Nanobody mutations against nitrogen fixation protein NifZ

The target, NifZ: MTEGRFPKYRRGQRVKAAIDLINDGSFPNTEPDGIVLGAGATGEIVRVAIHTEADVPIYTVDFGVQLLIGCFEEEITVL

The starting nanobody, numbered sequentially rather than by an antibody scheme: EVQLVESGGGLVQAGGSLRLSCVASGINAGLGFMAWYRQPPGNERDWVATILRRDLYYADSVKGRFTVSRDNAKNTLYLQMNSLEPEDTATYYCWDFVNQIWGQGTLVTVSS

Computed backbone of the complex, before any changes:
């Protein structure tokens, strides 16, 4: 029996990037392997998804200036 | 304003191969957190495969036969399906975890 991982953070919570977020090639508006967002940048969680089969929470974070980024839980922390 | 459009479905014989495409369009249409699901006729939508940035995950039933890949220059997610079986018959959908949207689906029929 597999249960989905319970997300640590919720929609509306303010967070910061815990590490530099690097373009893995999936962001067309940034150089490949370029920094999409530097560590310490602050944002707000606007969506939470849980991929129960992979046991991974996925957070959509609004870092301002119309920059929505998908983040793993380990890539963000609470303010 | 993000849209996902699947294509590449069709009728194929058991043992055959097919490649599905999912083209993303719109502002903020990155392909970093994507999955493929399928809905067999008369059944619930089942998970098939997922790409989370560079990490790949597959349902046990498709491991070794299906491969997810991404062409970021074309903003396209692919599902390569090999050694197809009649049980793979379904409408296949792509899913974007970040934007939480589905494509409209593409039908795959595997005949014996």
């Amino acid at each position: 029996m597999t249960e989905g991982r319970f997300p640590k953070y919720r929609r509306g919570q303010r967070v910061k990037a815990a590490i530099d977020l690097i373009n893995d090639g999936s962001f067309p508006n940034t150089e490949p392997d370029g920094i999409v967002l530097g560590a310490g940048a602050t944002g707000e969680i606007v969506r939470v998804a849980i991929h129960t089969e992979a046991d991974v929470p996925i957070y959509t974070v609004d870092f301002g200036v119309q920059l929505l980024i998908g983040c793993f839980e380990e890539e963000i922390t609470v303010l | 304003e993000v849209q996902l459009v699947e294509s590449g479905g069709g009728l194929v014989q058991a043992g055959g191969s097919l490649r599905l495409s999912c083209v993303a369009s719109g502002i903020n249409a990155g392909l970093g957190f994507m999955a493929w699901y399928r809905q067999p006729p008369g059944n619930e939508r089942d998970w098939v495969a997922t790409i989370l940035r560079r990490d790949l995950y597959y349902a046990d039933s498709v491991k070794g036969r299906f491969t997810v890949s991404r062409d970021n220059a074309k903003n396209t997610l692919y599902l390569q399906m090999n050694s197809l079986e009649p049980e793979d018959t379904a409408t296949y959908y792509c899913w974007d975890f970040v934007n939480q949207i589905w494509g409209q689906g593409t039908l795959v029929t595997v005949s014996s």

All structures and binding outcomes here are computational predictions, not assay results.

1. Which way does binding move with the binder mutations L52Y/N99A? Sharply downward, the prediction says. In CDR2, L52 lies against target V56, I58 and F72. Tyrosine hydrogen-bonds to NifZ's G70 backbone and E75 but leaves V56 and I58. In CDR3, A99 gives up a faint contact with target R47, and neighboring V98 releases target T60. The new polar bonds probably cannot repay these losses.

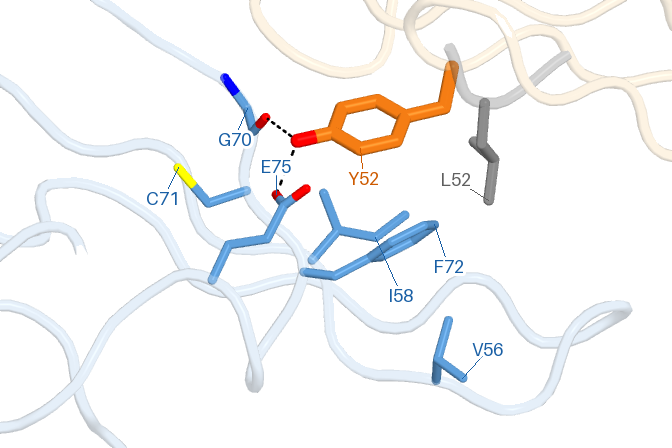
L52Y near target V56, I58, F72 and E75, with the old side chain gray, the new one orange and target residues blue. Here and below, any dashes link polar atoms that lie close in one sampled model; a bond that most other predictions lack is treated as absent in the text.

2. Does F33L/L52Y cost us anything? Yes, a great deal of predicted binding. F33 in CDR1 covers target I58, G70, C71 and F72, while the smaller leucine reaches only I58 and G70. Binder Y52 again trades hydrophobic contacts for hydrogen bonds. Shared by both steps, this tyrosine is suspect, though neither isolates it.

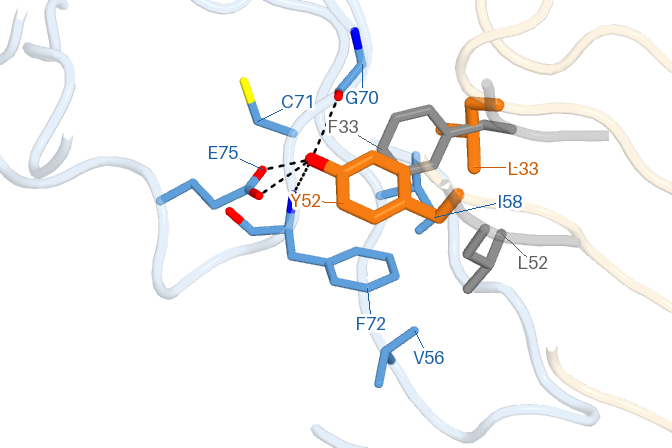
F33L/L52Y beside target I58, G70, C71, F72 and E75.

3. If Y57L were made, would binding suffer? No, it is predicted to improve, and Y57L is carried forward in the new incumbent. The CDR2 tyrosine rests against target A54, which leucine only grazes, and binder L52 loses touch with target V56. The contacts do not explain the gain.

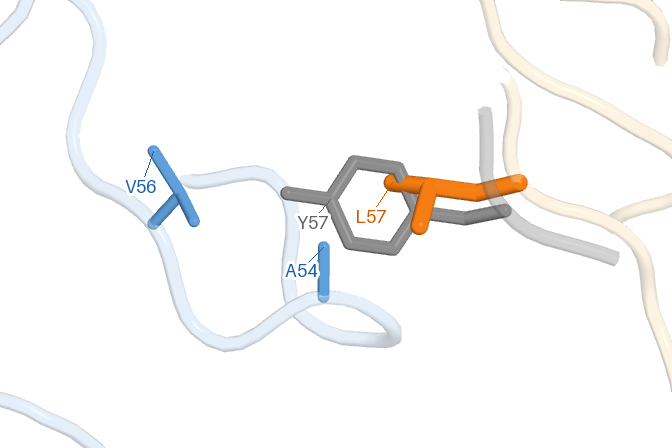
Y57L with target A54 and V56.

4. Does G32V/F33W improve binding, or is it a liability? It is a predicted liability. In CDR1, G32 skims target D24 and S26, whereas V32 bonds to D24 through its backbone. W33 keeps phenylalanine's partners and adds a hydrogen bond to the target G70 backbone, but binder N28 loses its bond to the target Q66 backbone. The extra bulk may displace the loop.

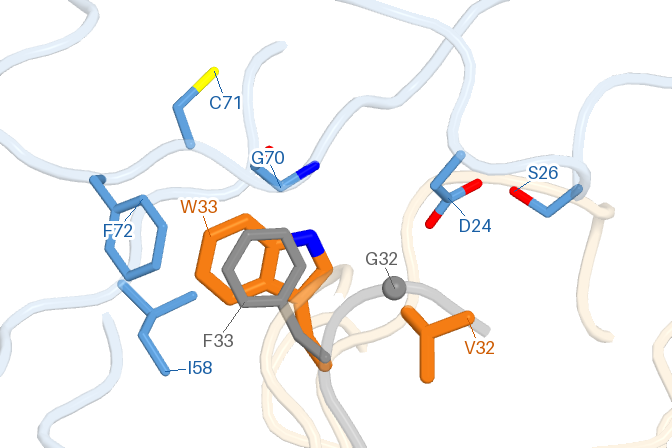
G32V/F33W among target D24, S26, I58, G70 and F72.

5. In which direction does G30N/R53K shift binding? Upward in the model, so both mutations join the incumbent. G30 in CDR1 hardly reaches NifZ, but asparagine hydrogen-bonds to the backbone and side chain of target S26 and leans on F27. In CDR2, lysine drops arginine's bond to the target G70 backbone while preserving contact with D24 and F72 and the E75 salt bridge. Binder N28 moves from target Q66 to L68. N30 plausibly drives the gain, but is not tested alone.

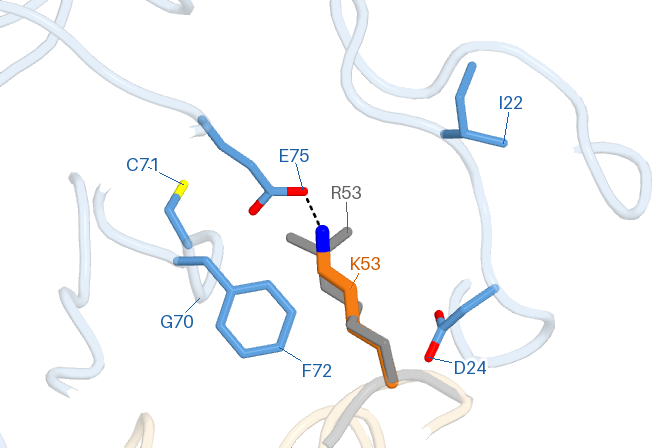
R53K with target D24, G70, F72 and E75.

6. Is any binding lost with G32K/V98Q? Yes, the computed loss is large. V98 holds target R47 and T60 through backbone hydrogen bonds and nestles against T60 and G70. In the variant the pose shifts, neither Q98 nor K32 finds a lasting partner, and binder N30 loses its bonds to target S26. Either longer side chain could be disturbing the fit.

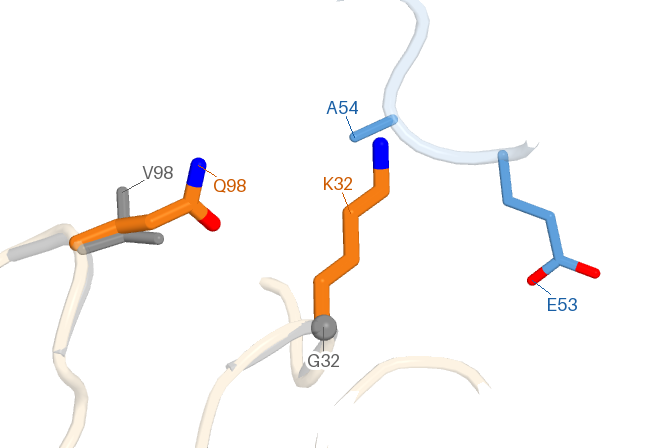
G32K/V98Q with target E53 and A54, the old binder superimposed on the new pose.

7. Would binding suffer under R54T/L57I? Yes, it is expected to. R54 in CDR2 forms a salt bridge with target D33, bonds to the N23 backbone and lies along D24. Short, neutral threonine merely brushes D24. Binder position 57 scarcely meets target A54 with either side chain, so losing arginine is the likelier cause.

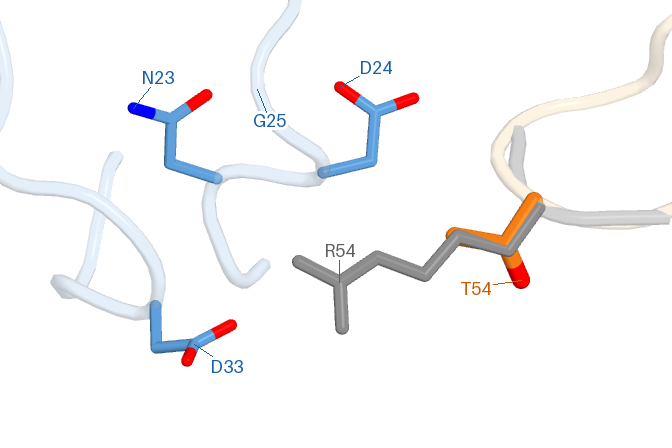
R54T near target N23, D24 and D33.

8. Is F33Y/L57W an improvement or a liability? A severe liability, as modelled. Binder Y33 gains a hydrogen bond to the target G70 backbone but leaves C71, and W57 settles against target A54 more than leucine does. Meanwhile, binder N30 and R54 lose their bonds to target S26 and N23, respectively. Accommodating the larger side chains may strain contacts elsewhere.

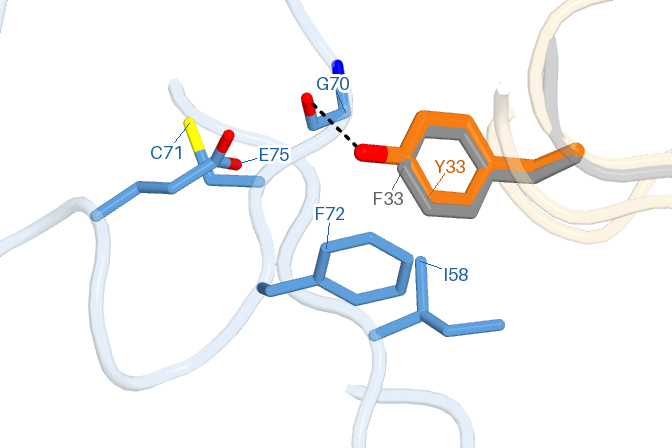
F33Y beside target I58, G70, C71 and F72.

9. Where does N28S/F33D take binding? Steeply downward in the prediction, with no reliable placement of the nanobody, so new contacts cannot be read. In the incumbent, N28 touches target L68 and F33 covers the patch around target I58 and F72. Burying a charged aspartate there would probably be costly, although N28S may contribute.

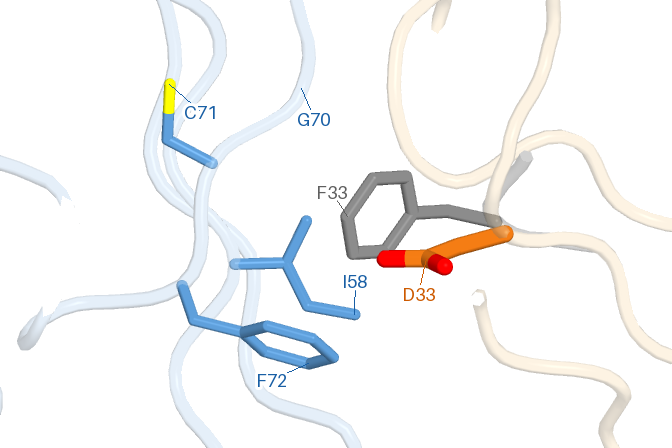
F33D with target I58, G70, C71 and F72, the variant superimposed on the earlier design's pose.

10. Does T50K/F97Y carry a cost in binding? Yes, a heavy predicted one. In CDR2, K50 touches and hydrogen-bonds to target H51, just as threonine does. F97 in CDR3 spans target H51 and I58, but tyrosine keeps only I58, and binder L52 also leaves H51. Crowding around this histidine is one possible cause.

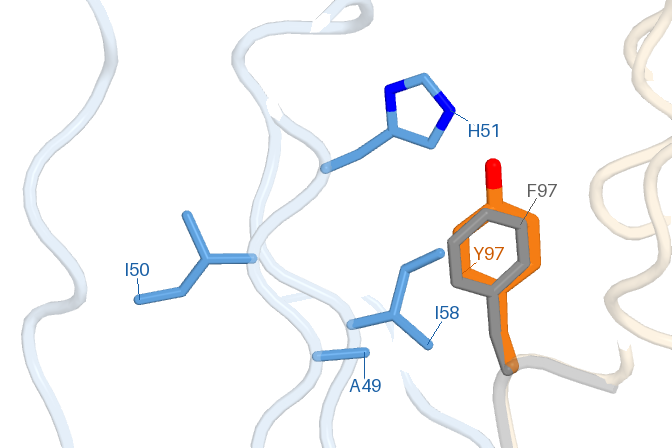
F97Y near target A49, H51 and I58.

11. If Q100G were made, would binding weaken? No, it is predicted to hold about steady, and the incumbent stays. Q100 in CDR3 lies against target R47 and bonds to the V48 backbone, while glycine only grazes R47. A backbone bond to R47 passes from binder V98 to F97. The glutamine side chain seems dispensable.

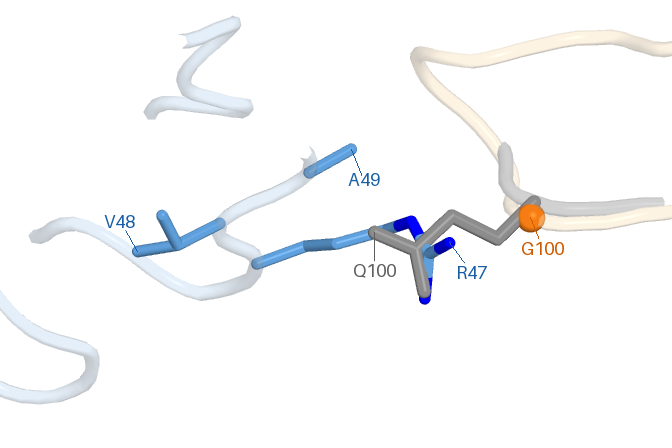
Q100G alongside target R47, V48 and A49.

12. Does K53L/V98I help binding or hurt it? It hurts, by the calculation. Binder L53 still meets target D24 and F72 but cannot form lysine's salt bridge with E75. I98 retains valine's backbone bonds yet no longer fits snugly against target T60. The missing charge is a reasonable explanation, though either mutation could matter.

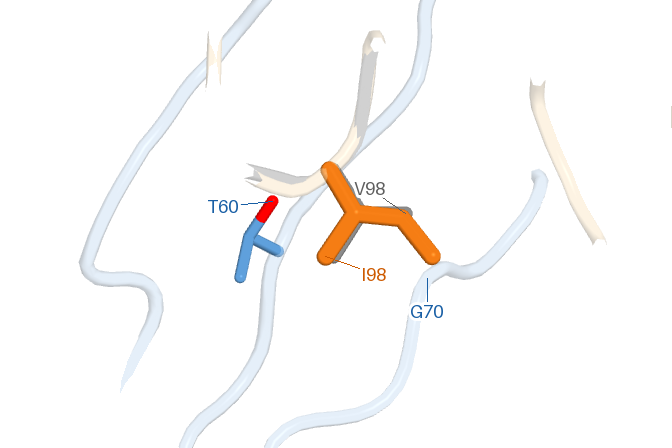
V98I with target T60 and G70.

13. Which way does binding go with F33Y/F97M? Far downward, as computed. Binder Y33 again exchanges contact with target C71 for a bond to the G70 backbone. Flexible M97 keeps target H51 but loses I58. Both mutations thin the hydrophobic coverage of these target strands, which may account for the drop.

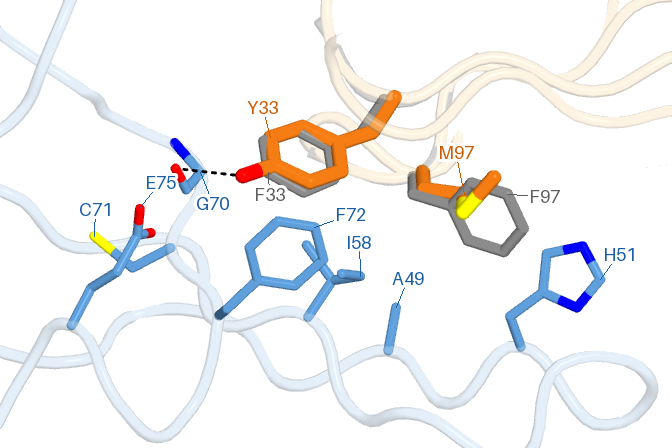
F33Y/F97M among target H51, I58, G70 and C71.

14. Does R54Y/Q100R cost any binding? Yes, the predicted loss is large. Y54 holds none of arginine's contacts with target N23, D24 and D33, and binder N30 detaches from target S26. R100 stays against target R47 without glutamine's bond to V48. Since step 11 tolerates losing that bond, R54Y looks more responsible, though placing R100 beside another positive charge may also hurt.

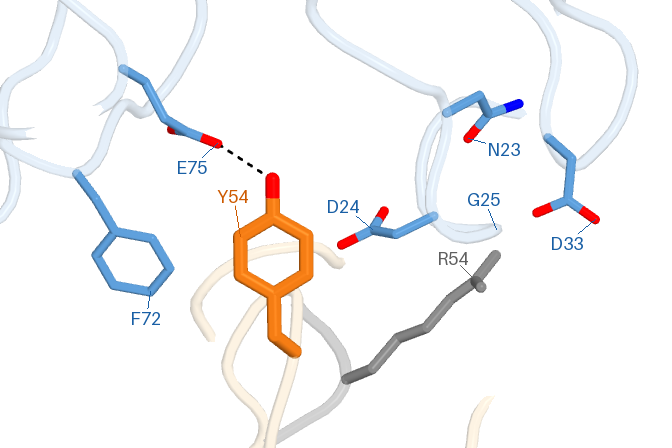
R54Y near target N23, D24, G25 and D33.

15. With F33L/F97Y, would binding suffer? Yes, modelled binding falls. Binder L33 keeps target G70 and F72 but loses I58 and C71, while Y97 preserves phenylalanine's contacts with target H51 and I58. Reduced coverage at position 33 is the apparent cost. The drop is milder than in steps 2 and 10, suggesting that L52Y and T50K add to the damage there.

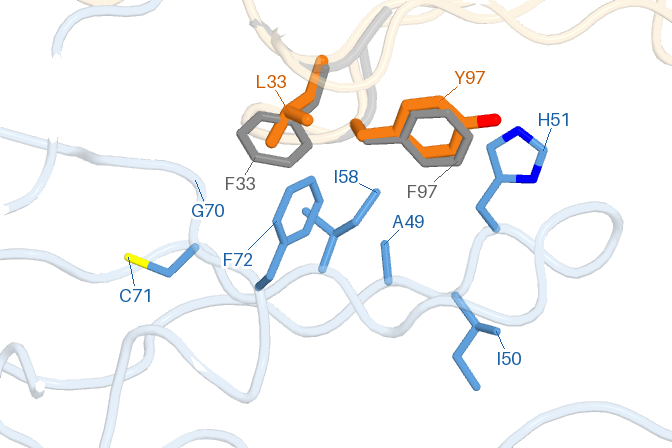
F33L/F97Y beside target H51, I58, G70, C71 and F72.

16. Does N28Q/V98R improve binding, or is it a liability? It improves predicted binding and becomes the incumbent. N28 simply touches target L68, whereas the longer glutamine bonds to the Q66 and L68 backbones and lies against L67 and L68. Binder R98 preserves valine's backbone bonds to target R47 and T60 and also bonds to the L68 backbone. Binder N30 shifts its packing from target S26 and F27 to L67. CDR1 and CDR3 now converge on one target loop, which may explain their joint gain.

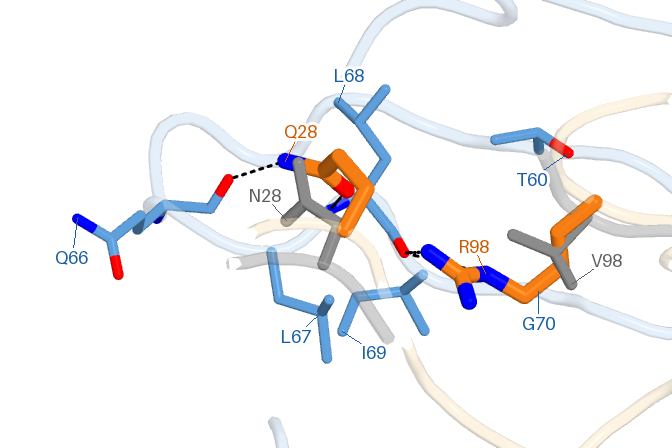
N28Q/V98R with target T60, Q66, L67, L68 and G70.

The best design overall carries N28Q/G30N/R53K/Y57L/V98R and is predicted to bind far better than the start, with a confidently modelled interface.

Its sequence: EVQLVESGGGLVQAGGSLRLSCVASGIQANLGFMAWYRQPPGNERDWVATILKRDLLYADSVKGRFTVSRDNAKNTLYLQMNSLEPEDTATYYCWDFRNQIWGQGTLVTVSS

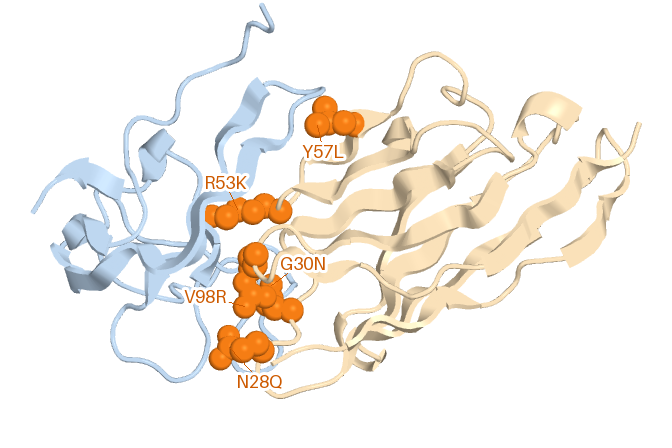
The final complex, with NifZ pale blue, the nanobody pale orange and side chains that differ from the start as orange spheres.

Against NifZ, the predictions favor a hydrophobic center: binder F33, L52 and F97 over target I58 and its neighbors H51, C71 and F72, with binder W47 and T50 also holding H51. They favor positive side chains facing the target's acidic residues, with binder K53 at E75, R54 at D33 and framework R70 at D24. Exposed target backbone suits hydrogen-bond donors, with binder Q28 and R98 on the Q66 to L68 loop and N30 at S26, while the backbone of binder position 98 stays tied to target R47 and T60. Leucine is preferred to tyrosine at binder position 57, and position 100 tolerates glycine.

Most mutations come in pairs, so individual blame remains an inference. With that caution, the predictions argue against replacing binder F33 or F97, removing the positive charge at 53 or 54, and adding bulk at 32, 50 or 52, even when the change offers a new hydrogen bond.